# Redesigning a minibinder against PriB/PriC, swap by swap

The target is a primosomal replication protein PriB/PriC domain protein from Gammaproteobacteria, possibly just one domain of it.

Target sequence: MTLAQVQALIDAYYQAEMDLLAGKTVTFQGRTVSSENLSEIRKGRHEMEQRKQSLLSGRNRLSPSLARFE

Starting minibinder, 76 residues: SNVNLSGDGVTVDAGDDEPLLLRMFLKAILVVKKLLRDGPTIFIVRFKGKSLTLRITKKTSPVDAMMDVVEFIDAQ

Here is the predicted structure of the unmutated complex.
């Protein structure tokens, strides 16, 4: 995963959260899951933010000469 | 832009709009996981005339599925 890919996922989770808070609920087969979806959206964004910090920390520890992609 | 929820599965197509596709897929996978379906649900993600097929179950990590989708998008 590149940093750009991780950021794209953070942004997607953020936009999904904004949709939910603006009252754009998701309904399927008569079921609305907005409160549980908010928890899962926030959890997913947190996981991706941790991956972003891990990538940033790894880039800081890896010199530019060591930025080889396997 | 389309999400189609049918007996054949779920198709997610936002044309070539990557941010919208990721947001639509995220919302669709969260709905499917919440509905307590017995078996896997097949997702077809369409981007720039190509398709990715994913088998989504209650045990599927939404983050892992999202990573697969973004990698698919970038390969096109």

The site spans helices and strands of the target. Its helices offer nonpolar surface at L9, Y13, A16 and I41, along with acidic D19, while its strands present V26 and F28. The binder's first helix reaches across both regions, and its second lies against target M1, Q5 and L9.

All structures here come from a model, and all outcomes are computed from them rather than measured. Each step applies its swaps to the incumbent, the best design so far.

## 1. M67W

M67, on the binder's second helix, rests against target M1 and R51. What happens when it becomes tryptophan?

Prediction: The variant is far less likely to bind, by the model, and M67 stays. No reliable placement on the target emerges. A rigid double ring may not fit where flexible methionine does.

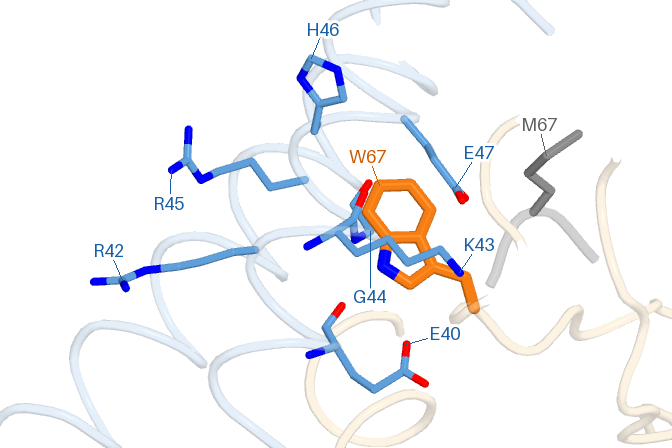
M67W is overlaid on the earlier pose near target K43, G44 and E47, with the old side chain gray, the new one orange and target residues blue. In every panel, a dashed line is a polar contact in that particular model; the discussion ignores those that don't recur across predictions.

## 2. L22M and E71D

Binder L22, in the first helix, contacts target A8 and L9, while E71, in the second, grazes target M1 and Q5. How do two conservative swaps fare?

Prediction: The pair is computed to be highly unfavorable and is discarded. The model cannot settle on a complex. Leucine's branched shape may matter here, although neither swap is tested alone.

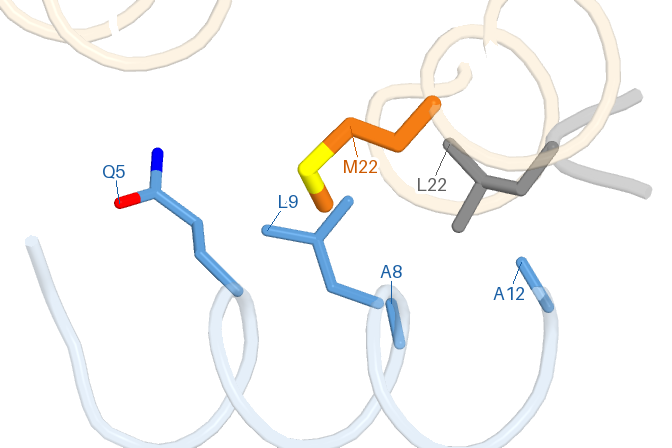
L22M is shown with target Q5, A8, L9 and A12.

## 3. L26F

In the binder's first helix, L26 sits against target Y13 and A16. What does an aromatic ring do here?

Prediction: Phenylalanine is predicted to destabilize the complex severely, so L26 remains. With no trustworthy pose to inspect, crowding against the target helix is only a plausible guess.

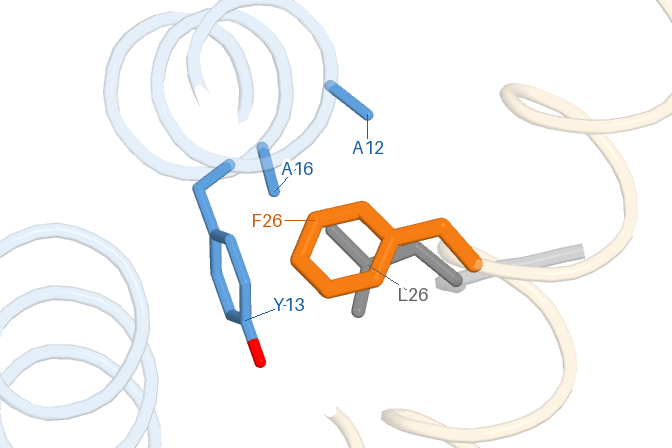
L26F appears beside target A12, Y13 and A16.

## 4. A28Y

Binder A28, also in the first helix, has no consistent contact with the target. Does tyrosine change anything?

Prediction: The variant outperforms the start in silico and becomes the incumbent. Y28 reaches target V26, and binder V10 and V32 now meet target F28, while binder V63 leaves target Y13. Fuller coverage of the nonpolar strand surface probably explains the gain.

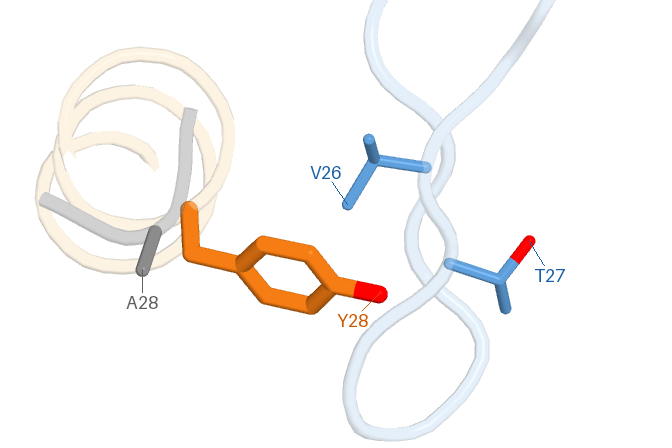
A28Y is drawn with target V26 and T27.

## 5. E18K and L36I

Binder E18, in the first helix, only brushes target A8, and loop residue L36 does the same to target R31. What comes of reversing one charge and reshaping the leucine?

Prediction: Computed binding is essentially unchanged, and the incumbent stays. K18 still skims target A8, I36 has no steady partner, and binder L35 picks up target Q29. Both swaps seem too peripheral to matter much.

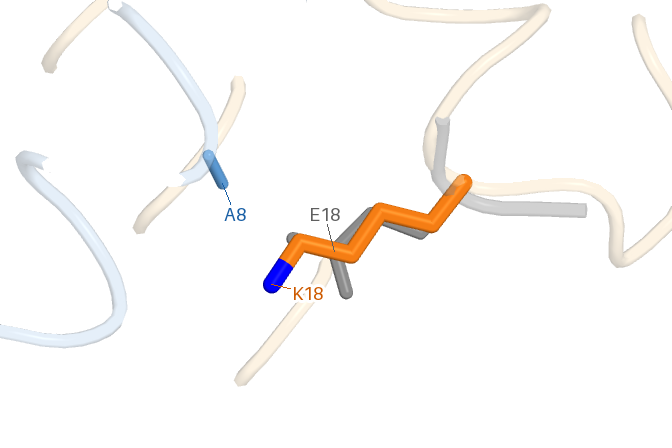
E18K is shown near target A8.

## 6. K27R and V31A

On the binder's first helix, K27 forms a salt bridge with target D19 and touches V26, while binder V31 meets target V26, F28 and V33. What if the first grows and the second shrinks?

Prediction: This design is expected to be a stronger binder, and both swaps carry forward. R27 keeps the salt bridge, lies against target A16 and K24, and hydrogen-bonds to the T25 backbone. A31 retains target V26 and V33. The backbones of binder L30 and L35 gain hydrogen bonds to target N37 and R31, respectively. Arginine offers more hydrogen-bond donors, and alanine may let the helix sit closer, but their shares cannot be separated.

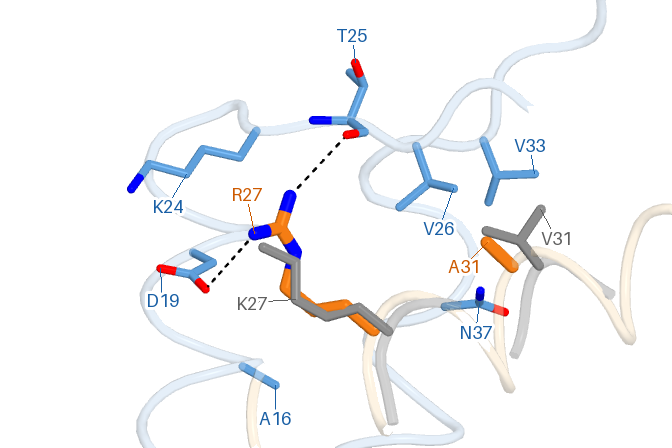
K27R and V31A appear with target D19, K24, T25, V26 and V33.

## 7. R37W and M66V

Binder loop residue R37 lies near target R31, another positive charge, and M66 in the second helix contacts target L9. How do tryptophan and valine compare?

Prediction: Together they underperform badly in silico and are dropped. W37 hardly reaches target R31, and V66 still meets L9. Among other shifts, binder R23 loses its salt bridge to target D19, and binder L22 loses target A8. Those losses may outweigh any relief of charge repulsion.

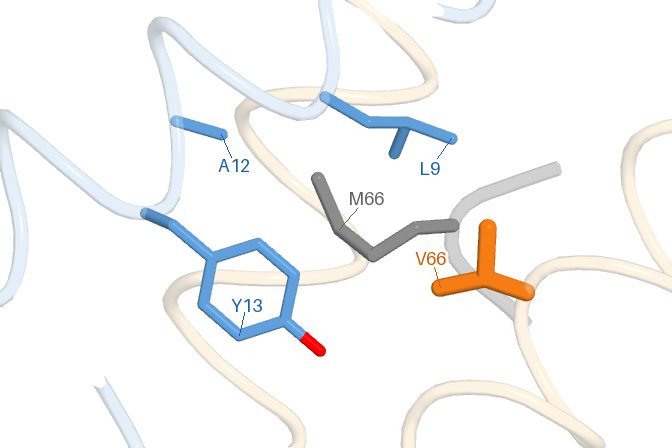
M66V is drawn beside target L9, A12 and Y13.

## 8. L35I

At the end of the binder's first helix, L35 contacts target F28, R31 and V33, and its backbone hydrogen-bonds to that arginine. Does the choice of isomer matter?

Prediction: Isoleucine is computed to be unfavorable, so leucine stays. I35 keeps the same neighbors but loses the hydrogen bond. The links from binder R27 to target D19 and binder L30 to target N37 also lose their salt bridge and hydrogen bond, respectively. Branching nearer the backbone may nudge the helix out of position.

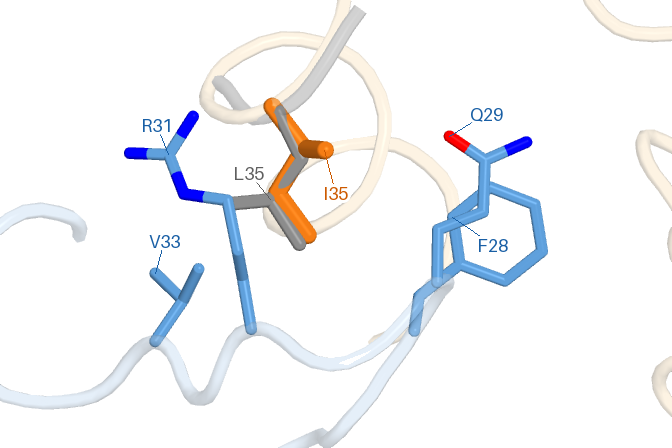
L35I is shown among target F28, Q29, R31 and V33.

## 9. R23K

Binder R23, in the first helix, leans on target Q15 and forms a salt bridge with D19, close to the target's positive K24. How does lysine do in its place?

Prediction: A much weaker binder is expected, and R23 is retained. The model finds no convincing pose. Charge alone appears insufficient, perhaps because the site needs arginine's reach or its broad guanidinium group.

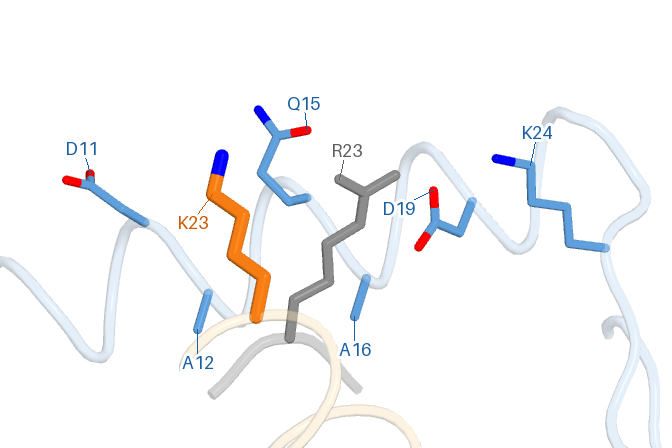
R23K is overlaid on the earlier pose near target Q15, D19 and K24.

## 10. Y28A and A31V

Binder Y28 touches target V26, and binder A31 touches target V26 and V33. What if both revert while R27 stays?

Prediction: The reversions are predicted to destabilize the complex greatly and are rejected. V31 regains target F28, but A28 has no steady contact. The hydrogen bonds from binder R27 to target T25 and binder L30 to target N37 disappear, with R27 turning to the target's K24 backbone. Its placement seems to depend on one or both reverted positions.

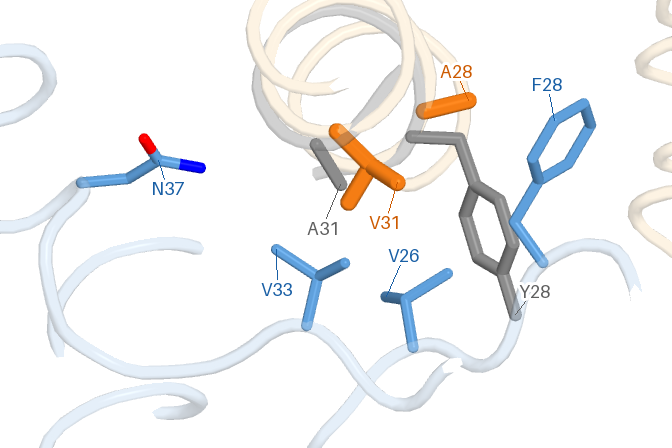
Y28A and A31V appear with target V26, F28, V33 and N37.

## 11. R23H and R27L

Binder R23 and R27 both form salt bridges with target D19, and R27 also bonds to the target's T25 backbone. What follows from histidine and leucine here?

Prediction: By the model, binding becomes much less likely, so both arginines stay. H23 hydrogen-bonds to target D19 and L27 rests on target V26, but the salt bridges and the T25 bond are gone. Largely neutral side chains are probably poor partners for this acidic spot.

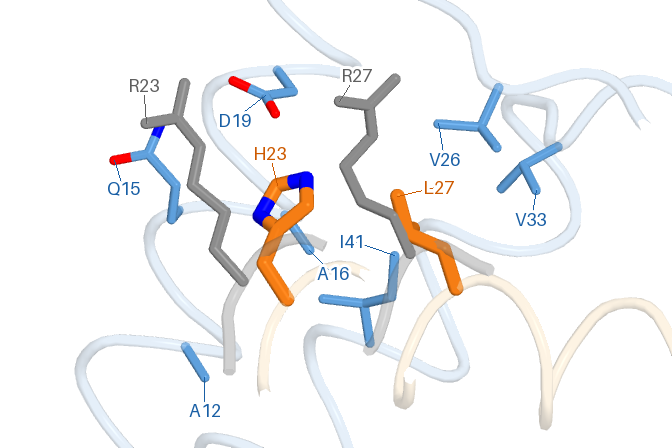
R23H and R27L are drawn with target Q15, A16, D19 and V26.

## 12. V10M and L35Y

V10, on the binder's second strand, touches target F28, while binder L35 meets target F28, R31 and V33. What does extra bulk do on this patch?

Prediction: The variant underperforms the incumbent in silico and is set aside. Both new residues contact target F28, but Y35 loses its packing and backbone bond with target R31. Binder K34 gains a salt bridge to target E36, while binder R27 loses its own to D19. The resemblance to step 8 suggests, without isolating it, a poor fit at position 35.

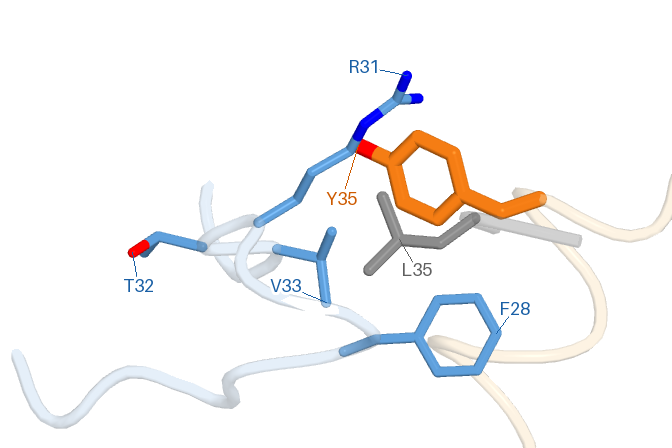
L35Y is shown beside target F28, R31, T32 and V33.

## 13. R27A and A31V

Binder R27 engages target A16, D19, K24 and T25, and binder A31 sits on target V26 and V33. What if the first shrinks and the second grows?

Prediction: These swaps are computed to be strongly unfavorable, and neither is kept. No dependable complex emerges. Losing arginine's polar contacts is a likely cause, though valine may contribute.

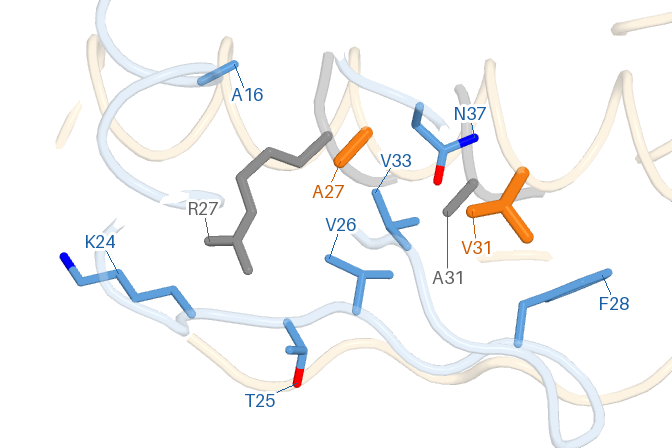
R27A and A31V appear near target A16, K24, T25, V26 and V33.

## 14. Y28F and V32I

In the binder's first helix, Y28 contacts target V26 and V32 contacts target F28. What is the effect of removing a hydroxyl from one and adding a carbon to the other?

Prediction: The design is expected to be a far weaker binder, leaving the incumbent in place. Its pose is too uncertain for contacts to explain the result or single out either swap.

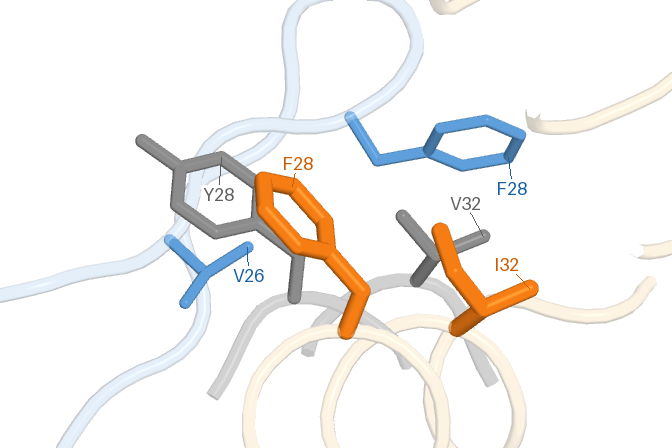
Y28F and V32I are drawn with target V26 and F28.

## 15. L35D and M66I

Binder L35 lies among target F28, R31 and V33, and binder M66 meets target L9. How do aspartate and isoleucine fare?

Prediction: In silico, the pair underperforms by a wide margin and is discarded. D35 forms a salt bridge with target R31 but gives up leucine's packing and backbone bond, while I66 still touches target L9. The charge pair probably cannot repay the lost nonpolar contact, though M66I may also cost something.

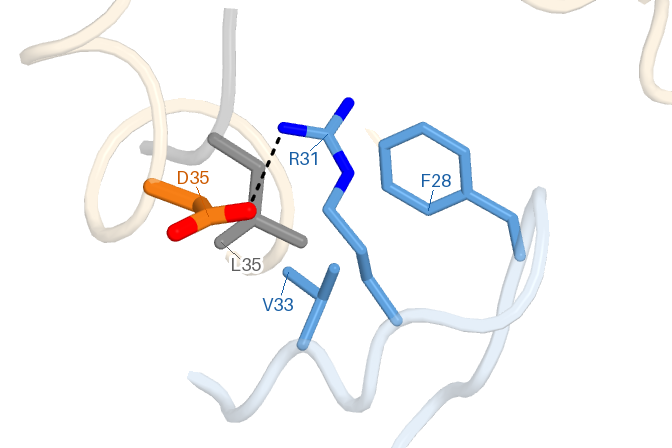
L35D is shown with target F28, R31 and V33.

## 16. L5M and K34R

L5, on the binder's first strand, touches target F28, and K34, in its first helix, touches target V33. What do longer side chains of similar chemistry do?

Prediction: The swaps are predicted to stabilize the complex, and both are adopted. M5 contacts target T27 as well as F28. R34 keeps target V33, rests against E36, and hydrogen-bonds to the E36 backbone and to N37. Either swap may help by adding contacts while preserving existing ones.

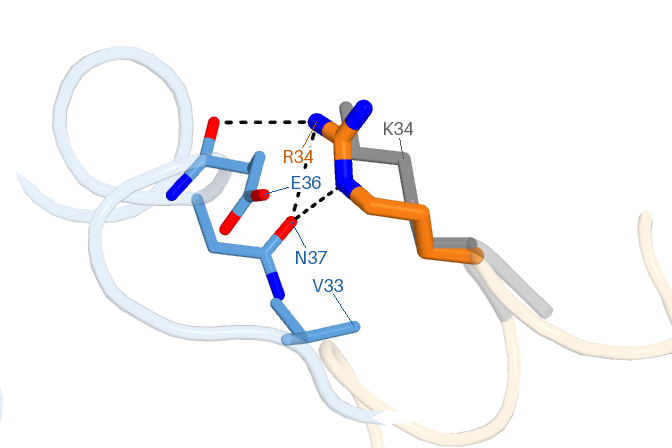
K34R appears beside target V33, E36 and N37.

## The resulting design

The best design comes from step 16 and carries L5M, K27R, A28Y, V31A and K34R. It is expected to be a much stronger binder than the start, and its interface is modelled with confidence.

Final sequence: SNVNMSGDGVTVDAGDDEPLLLRMFLRYILAVKRLLRDGPTIFIVRFKGKSLTLRITKKTSPVDAMMDVVEFIDAQ

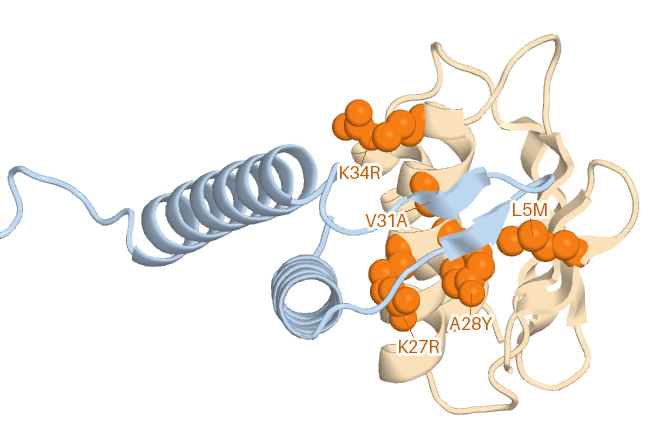
The whole final complex shows the target in pale blue and the binder in pale orange, with side chains that differ from the start as orange spheres.

## What this target wants

The predictions favor an interface carried mainly by the binder's first helix. Arginines at 23 and 27 pair with target D19, and another at 34 reaches the target loop at E36 and N37. Against the target's nonpolar V26, F28 and V33, the favored set is tyrosine at 28, small alanine at 31, valine at 32 and leucine at 35, supported by methionine at 5. The swaps at 27 and 31, like those at 5 and 34, earn their predicted gains as pairs.

Along the target's helices, the model favors keeping binder L22, L26, M66 and M67. It argues against bulky rings at 26 and 67, replacing the arginines around target D19, and trading packing at 35 for a charge. Even conservative swaps deserve caution, since R23K and L35I are each computed to weaken binding.